Student: How can a minibinder grip a site that combines a strand's backbone hydrogen-bonding groups, a hydrophobic patch between helices and a scattering of charges? That is the problem posed by a putative prefoldin subunit from Trypanosoma.

The target sequence is MQQVPPEIKAMSDQLQMLLKENQELGEKKAKLIDARQRLGAQKSENEIVRDEINRLEPDSKVYKLIGPALIPQDQSDAKAIVQNRLEYINGELKRTDAAIADLENKQRSGQQKSEELFRKMQAKHSQIQRRQQQS

The starting binder is MRLREAARAFARLIKDAAGDDDVRVSEDAAVAALRDIFGDASEDDEFDAEVVSRDGRTSRYRIVHRSADGELVAEDVLEFAFINGFWTARKLPS

This is the structural model for those sequences.
């Protein structure tokens, strides 16, 4: 342990930092994947609602539950409410997918850097061992 | 049953169909909805309801509406459905 050269120690510290950063990216990505799953479920639920409202007979009365109130809704207003919510959810899905893709690119870049640094450390270690053997 | 009692029964039906104990439809809101569906009704009008069918979140009731004097005002089959966040009602064609 006390025989680790300073240049190897510096590379090891940098490698440890890169691995920690990549782990943190993975944790952020996992949270976004969970959020994407919830948004997907919300989208499916609202698509079912939209389809059911579209199938209503013209003489069907529609009410929205707001607390203790039943608020009468024209069928066109009910359709608009659900469509606006779907547009919001689709926008959130698009932003979430973009964020996941960005994190995946950063993880790939970080792993490439870690692999290159590890190769450099191995080469330097071999060089030091050759000097010790020649001495 | 009289209008207010029918409204309380209707409010219970909505709560049960939503599957959420926190859903609480006020009696006044339920009365307003019944009047929207059936037209003007006196507090002393009588409503009888008989289950015709229940299928998932859709149920059908035969509703007999009598005036306070006992005269038949209407007899309809109503179809009720809960659609996540919305409640729907329709009189079925005779």
């Amino acid at each position: 342990m006390q025989q680790v050269p300073p240049e190897i120690k510096a590379m090891s510290d940098q490698l440890q930092m890169l691995l920690k950063e990549n782990q943190e990216l993975g944790e952020k990505k996992a949270k976004l994947i969970d959020a994407r799953q919830r948004l997907g479920a919300q989208k499916s639920e609202n698509e079912i609602v939209r389809d059911e409202i579209n199938r209503l007979e013209p003489d069907s009365k529609v009410y929205k539950l707001i607390g203790p109130a039943l608020i009468p809704q024209d069928q066109s207003d009910a359709k608009a409410i659900v469509q606006n919510r779907l547009e919001y959810i689709n926008g959130e899905l698009k932003r979430t997918d973009a964020a996941i893709a960005d994190l995946e690119n950063k993880q790939r870049s970080g792993q490439q850097k870690s692999e290159e640094l590890f190769r450099k450390m191995q080469a330097k270690h071999s060089q030091i061992q050759r000097r010790q053997q020649q001495s | 049953m009289r209008l207010r009692e029918a409204a309380r029964a209707f409010a219970r039906l909505i709560k049960d169909a939503a599957g959420d104990d926190d859903v609480r439809v006020s009696e006044d809101a339920a009365v307003a909805a019944l009047r929207d569906i059936f037209g003007d009704a006196s507090e002393d009008d009588e409503f009888d309801a008989e289950v015709v069918s229940r299928d998932g979140r859709t149920s059908r009731y035969r509703i007999v509406h009598r005036s306070a004097d006992g005269e038949l005002v209407a007899e309809d089959v109503l179809e009720f459905a809960f659609i996540n966040g919305f409640w729907t009602a329709r009189k079925l064609p005779s």

Tutor: The structures and binding effects here are all computed, not measured. The starting binder lays its fourth strand alongside a target strand, with Trp87 and Ala89 making backbone hydrogen bonds to target Tyr63 and Lys61. Binder Phe86 sits between that target strand and the helices, while the binder's second helix lies against target Lys61, Tyr63 and Ala69.

Student: Is I37V/F86Y likely to be harmful to binding?

Tutor: Yes, likely harmful. Binder Ile37, in the second helix, only grazes target Lys61 and Tyr63, but Phe86 nestles among target Val49, Ile53, Val62, Lys64, Ala78, Ile81 and Val82. The mutant has no reliable bound arrangement. A hydroxyl may be costly in such nonpolar surroundings, though either mutation could be responsible.

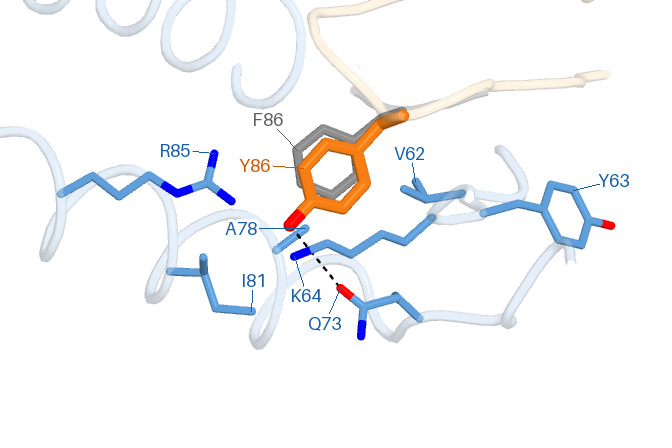
F86Y is shown with the old side chain gray, the new one orange and target residues, including Val62, Ala78 and Ile81, blue. Here and below, any dashes link polar atoms that lie close in one sampled model; the discussion ignores those that don't recur across predictions.

Student: Predict the consequence of R90K for target engagement.

Tutor: Probably weaker engagement. Arg90, on the binder's fourth strand, rests against target Glu57, Asp59 and Ser60, and with lysine the binder's placement becomes uncertain. Both are positive, so this acidic loop may prefer arginine's reach and broad guanidinium group.

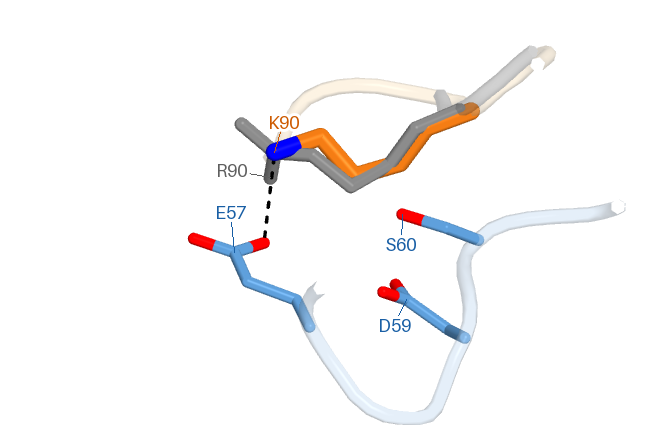
R90K is shown beside target Glu57, Asp59 and Ser60.

Student: How would you characterise the impact of G85N/F86R on the bound state?

Tutor: It is predicted to be greatly destabilised. Binder loop residue Gly85 only brushes target Tyr63, Lys64 and Leu65, whereas Phe86 fills the hydrophobic pocket. No dependable complex emerges for the mutant. Putting a charge in that pocket is a plausible cause, but this pair cannot separate the two effects.

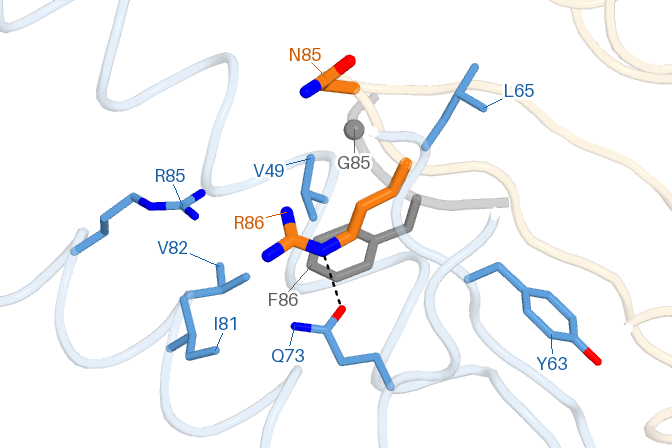
G85N/F86R is shown with target Val49, Leu65, Ile81 and Val82.

Student: Is V25W/F86V likely to harm binding?

Tutor: Yes, likely very harmful. Val25, in a binder loop, originally touches target Leu70, and the mutant cannot be placed with confidence. Tryptophan may crowd that contact, valine may underfill the pocket Phe86 occupies, or both.

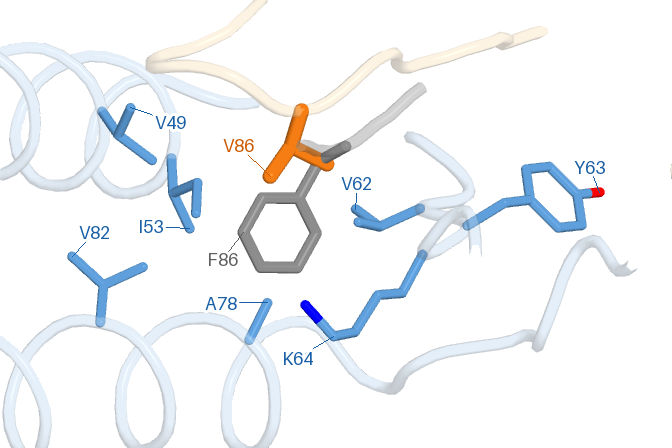
F86V is laid onto the earlier design's pose, among target Val49, Ile53, Val62 and Val82.

Student: What would R24Y/S26V/A33L do to target engagement?

Tutor: Probably weaken it. In the binder loop, Tyr24 leans on target Pro68, which arginine hardly reaches, and Val26 adds packing there while keeping the backbone hydrogen bond. On the second helix, Leu33 reaches target Leu70 as well as Tyr63. Binder Thr88 loses contact with target Val62, but the contacts do not clearly explain the decline.

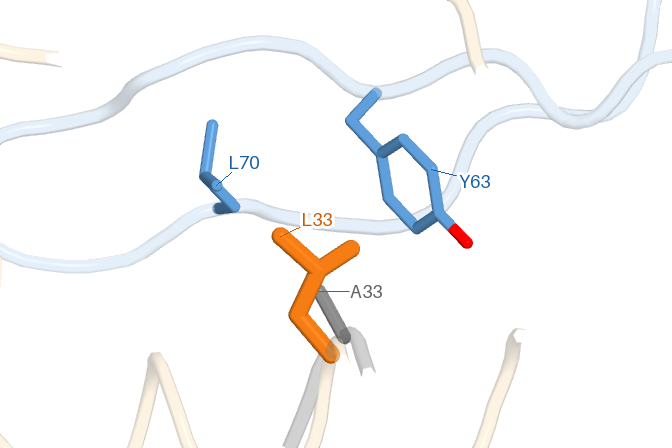
A33L is shown with target Tyr63 and Leu70.

Student: How does S26D affect the bound state?

Tutor: It is predicted to be destabilised. Binder Ser26 makes a backbone hydrogen bond to target Pro68, and the mutant lacks a convincing docked structure. Aspartate has the same backbone groups, so its charge or its influence on loop shape may be the difficulty.

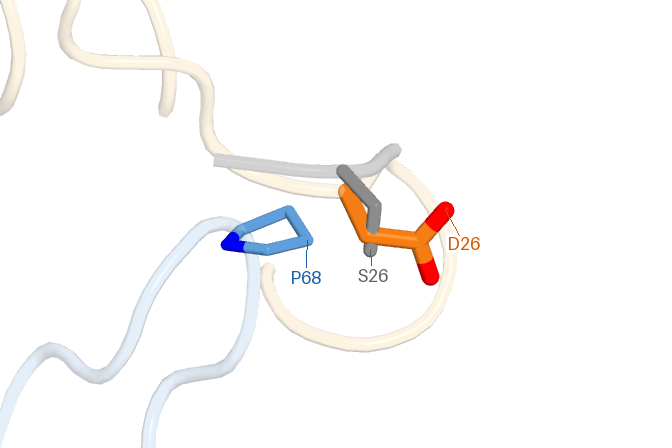
S26D is shown beside target Pro68.

Student: Is G85D likely to be harmful to binding?

Tutor: No, likely beneficial, and this mutant replaces the start as the working design. Where glycine makes only glancing contact, binder Asp85 forms salt bridges with target Lys64 and Arg85, plus a backbone hydrogen bond to target Leu65. In this background, charge pairing and a better seated loop could both contribute.

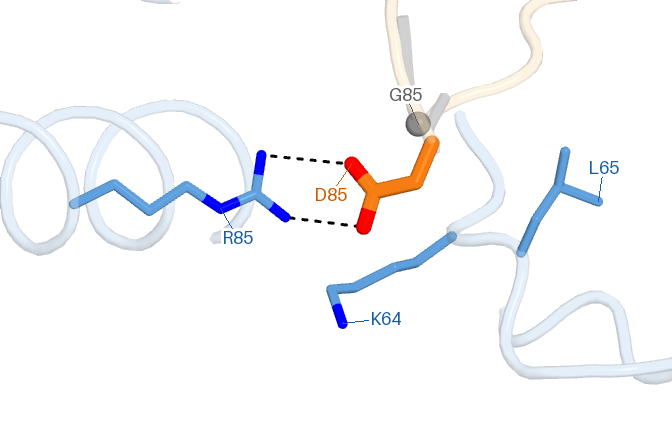
G85D is shown with target Lys64, Leu65 and Arg85.

Student: Predict the consequence of R24S/N84I/R90Y for engagement.

Tutor: Probably much weaker engagement. Binder Arg24 skims target Gly67 and Pro68, loop residue Asn84 touches target Val49, and Arg90 meets the acidic loop. The mutant's position is unresolved. Losing Arg90 is a reasonable suspect given R90K, although the other mutations may contribute.

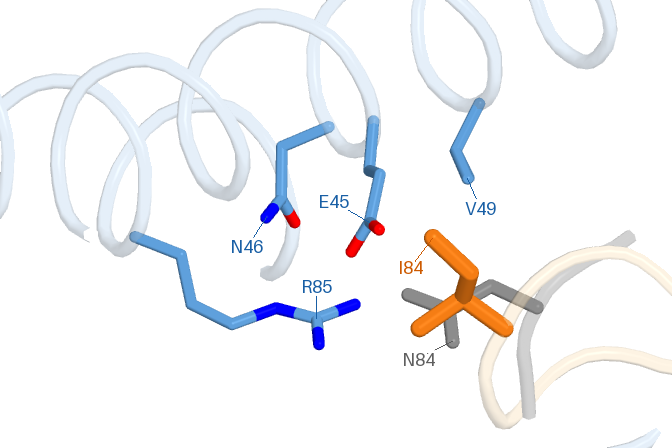
N84I is shown with target Glu45, Asn46, Val49 and Arg85.

Student: What is the impact of F86R alone on the bound state?

Tutor: It is predicted to be severely destabilised. Phenylalanine's packing against target Val49, Ile53, Val82 and their neighbours gives way to no trustworthy pose. This mutation suffices for a large loss, probably because the pocket cannot compensate for stripping water from a charged group.

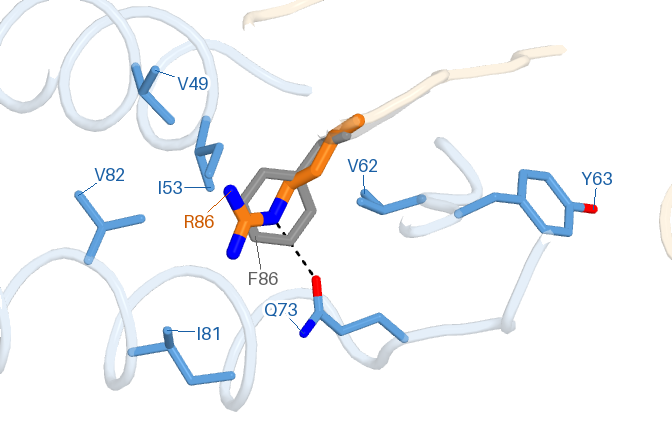
F86R is shown among target Val49, Ile53, Val62, Ile81 and Val82.

Student: Is D85W likely to harm binding?

Tutor: Yes, likely harmful. Binder Trp85 keeps the backbone bond to target Leu65 and lies against target Arg85, but the salt bridges disappear. The cost may come from lost charge pairing, from fitting a bulky ring into the loop, or from both.

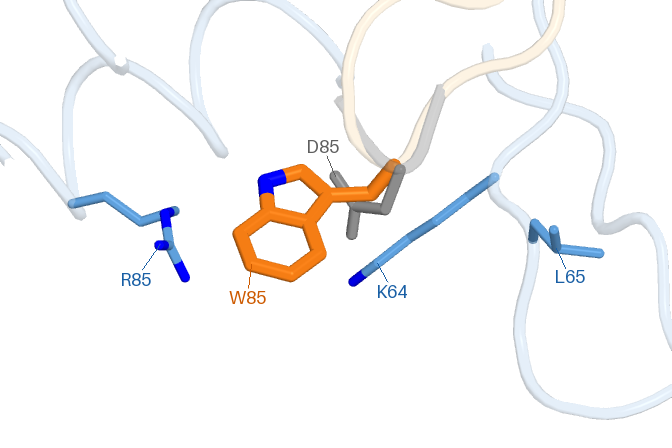
D85W is shown beside target Lys64, Leu65 and Arg85.

Student: What happens to engagement with A29V/A33I/D36M?

Tutor: It probably becomes far weaker. On the binder's second helix, Ala29 sits lightly by target Ala69, Ala33 touches target Tyr63, and Asp36 makes a salt bridge to target Lys61 and a hydrogen bond to Tyr63. The mutant has no clear binding mode. Methionine cannot replace those polar links, and beta-branched residues tend to suit helices poorly, but neither explanation is isolated.

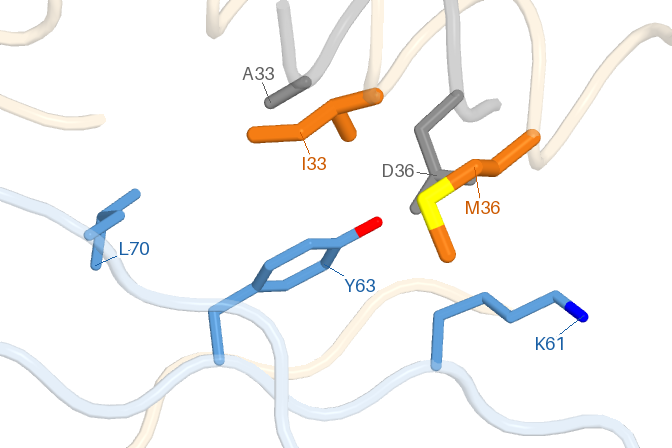
A33I/D36M is shown with target Lys61, Tyr63 and Leu70.

Student: How would you characterise the bound state with A29K/A33L/D85L?

Tutor: Greatly destabilised, according to the prediction, with no reliable structure to inspect. Larger side chains replace binder alanines near target Ala69 and Tyr63, and Leu85 cannot make aspartate's salt bridges. Crowding by binder Lys29 is one possible cause among several.

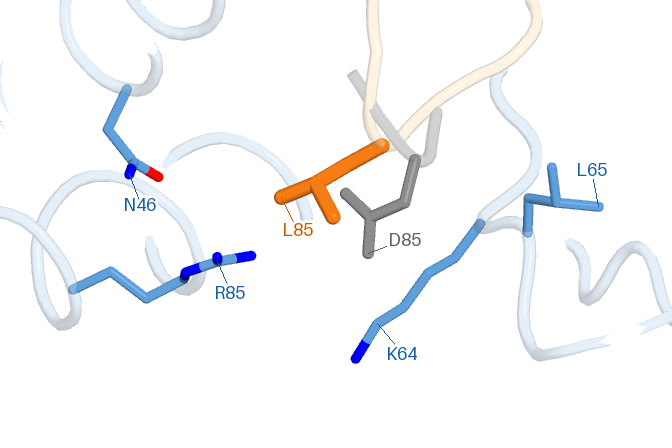
D85L is shown with target Asn46, Lys64, Leu65 and Arg85.

Student: Is R24E/A33L/W87I likely to be harmful to binding?

Tutor: No, likely beneficial, and all three join Asp85 in the working design. Binder Glu24 stays as peripheral as arginine. Leu33 adds target Leu70 to its Tyr63 contact, while Ile87, on the fourth strand, keeps its backbone bond to target Tyr63 and shifts its packing from Tyr63 to Leu70. The two aliphatic side chains may fit well together. A33L also appears in mutants that fare worse, so it cannot take the credit alone.

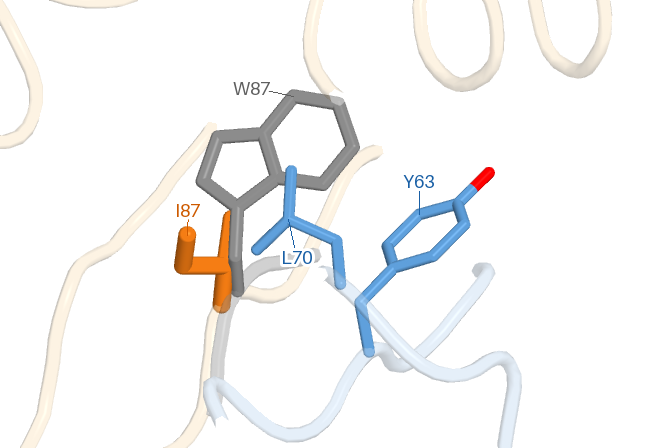
W87I is shown with target Tyr63 and Leu70.

Student: Predict the consequence of I83A for target engagement.

Tutor: Probably little change, and the working design keeps Ile83. On the binder's third strand, isoleucine touches target Val49 and Glu52, while alanine retains only Val49. The Glu52 contact therefore seems dispensable here.

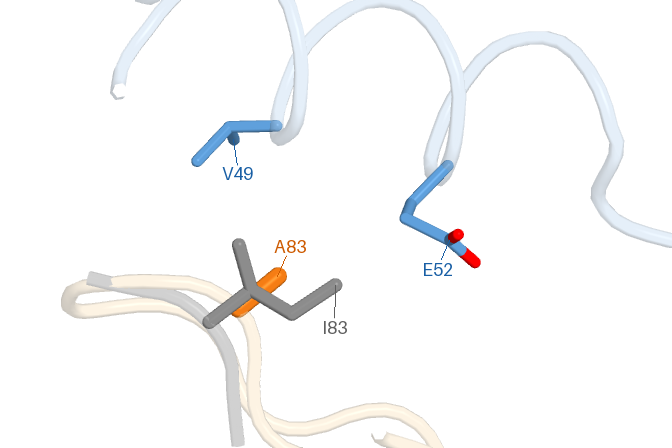
I83A is shown beside target Val49 and Glu52.

Student: How does V23Y/F86Q affect the bound state?

Tutor: It is predicted to be strongly destabilised. Binder loop position 23 touches target Leu65 as either valine or tyrosine. Gln86, however, trades phenylalanine's pocket contacts for a hydrogen bond to target Gln73. That looks a poor exchange, consistent with F86R, though Tyr23 may share the blame.

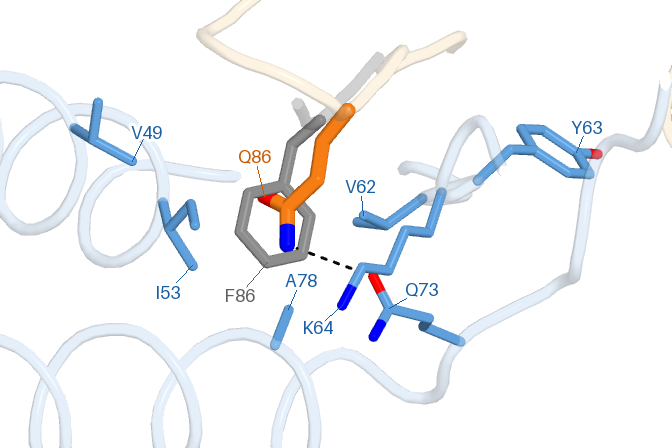
F86Q is shown with target Val49, Val62, Gln73 and Ala78.

Student: Is D85A/R90H likely to harm binding?

Tutor: Yes, likely very harmful. Binder Ala85 keeps the backbone bond to target Leu65 but loses the salt bridge to target Arg85. His90 makes a hydrogen bond to target Asp59, where the working design's arginine has a salt bridge. Binder Val25 and Ile87 gain contacts with target Leu65 and Tyr63, respectively, apparently without compensating. The pair leaves open which mutation matters more.

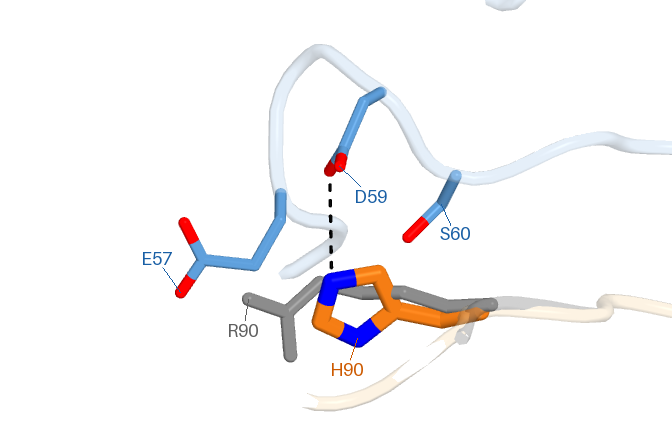
R90H is shown beside target Glu57, Asp59 and Ser60.

Student: What would D85G do to engagement now?

Tutor: Probably leave it about the same, and Asp85 stays. Glycine gives up the salt bridge to target Arg85 and the packing against Lys64, but holds the backbone bond to Leu65, while binder Ile37 gains contact with target Lys61. Perhaps the loop now seats itself without the charge. That also points suspicion towards R90H in the previous mutant, although alanine and glycine are not equivalent.

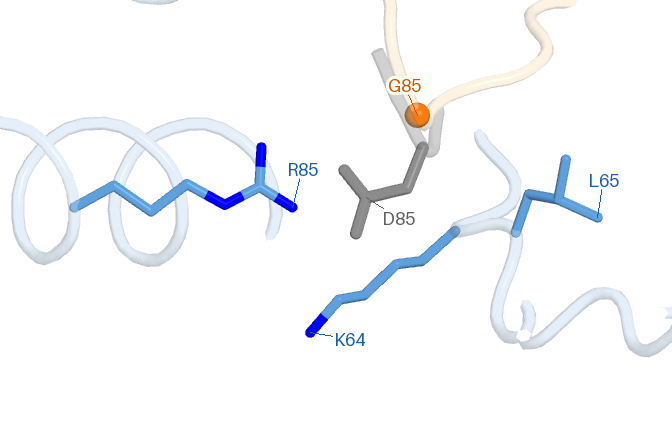
D85G is shown with target Lys64, Leu65 and Arg85.

Student: How would you characterise the impact of F10L/I83L on the bound state?

Tutor: It is predicted to be stabilised, and both mutations enter the working design. Position 10, in the binder's first helix, has no persistent target contact either way, and Leu83 touches target Val49 and Glu52 as isoleucine does. Elsewhere, binder Ile14 gains target Leu70 and Asn84 gains target Glu45, while binder Phe82 loses target Leu65 and Phe86 loses target Val49 and Val62. Some repacking is plausible, but these contacts do not settle the cause.

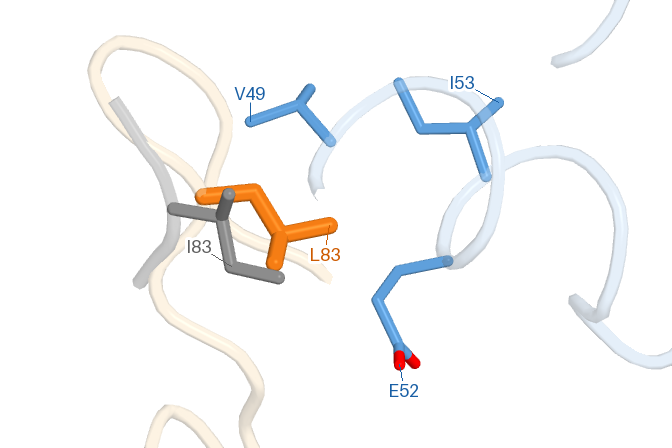
I83L is shown with target Val49, Glu52 and Ile53.

Student: Which design comes out best overall?

Tutor: The one carrying F10L/R24E/A33L/I83L/G85D/W87I. It has a confidently modelled interface and is predicted to bind far better than the start.

Its sequence is MRLREAARALARLIKDAAGDDDVEVSEDAAVALLRDIFGDASEDDEFDAEVVSRDGRTSRYRIVHRSADGELVAEDVLEFAFLNDFITARKLPS

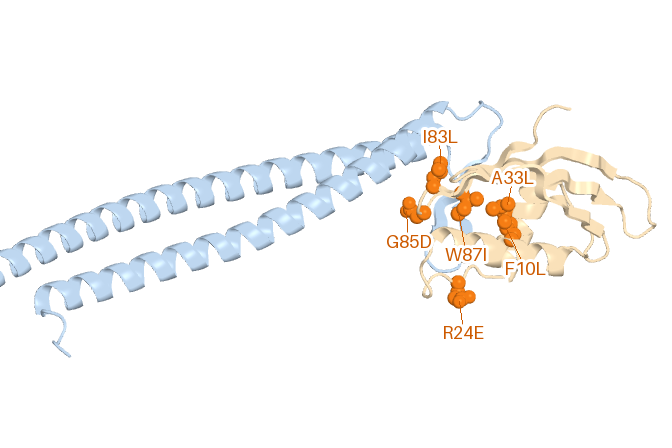
The whole final complex is shown with the target pale blue, the binder pale orange and side chains that differ from the start as orange spheres.

Student: What does this target want from a binder?

Tutor: The predictions favour backbone pairing, from binder positions 85, 87 and 89 to target Leu65, Tyr63 and Lys61, and from Ser26 to target Pro68. They favour phenylalanine at binder position 86 for the hydrophobic pocket and arginine at 90 for the acidic loop, since every mutant replacing either fares worse. Aspartate at 85 suits target Lys64 and Arg85, though glycine does about as well in a later background.

Around target Tyr63 and Leu70, the favoured binder combines aliphatic Leu33 and Ile87 with a small Ala29, and keeps Asp36 paired with target Lys61. That evidence comes from grouped mutations. Binder position 83 seems more permissive, accepting small or larger aliphatic side chains.

The predictions argue against charged or polar residues at binder position 86, tryptophan at 85, aspartate at 26 and even the conservative lysine at 90.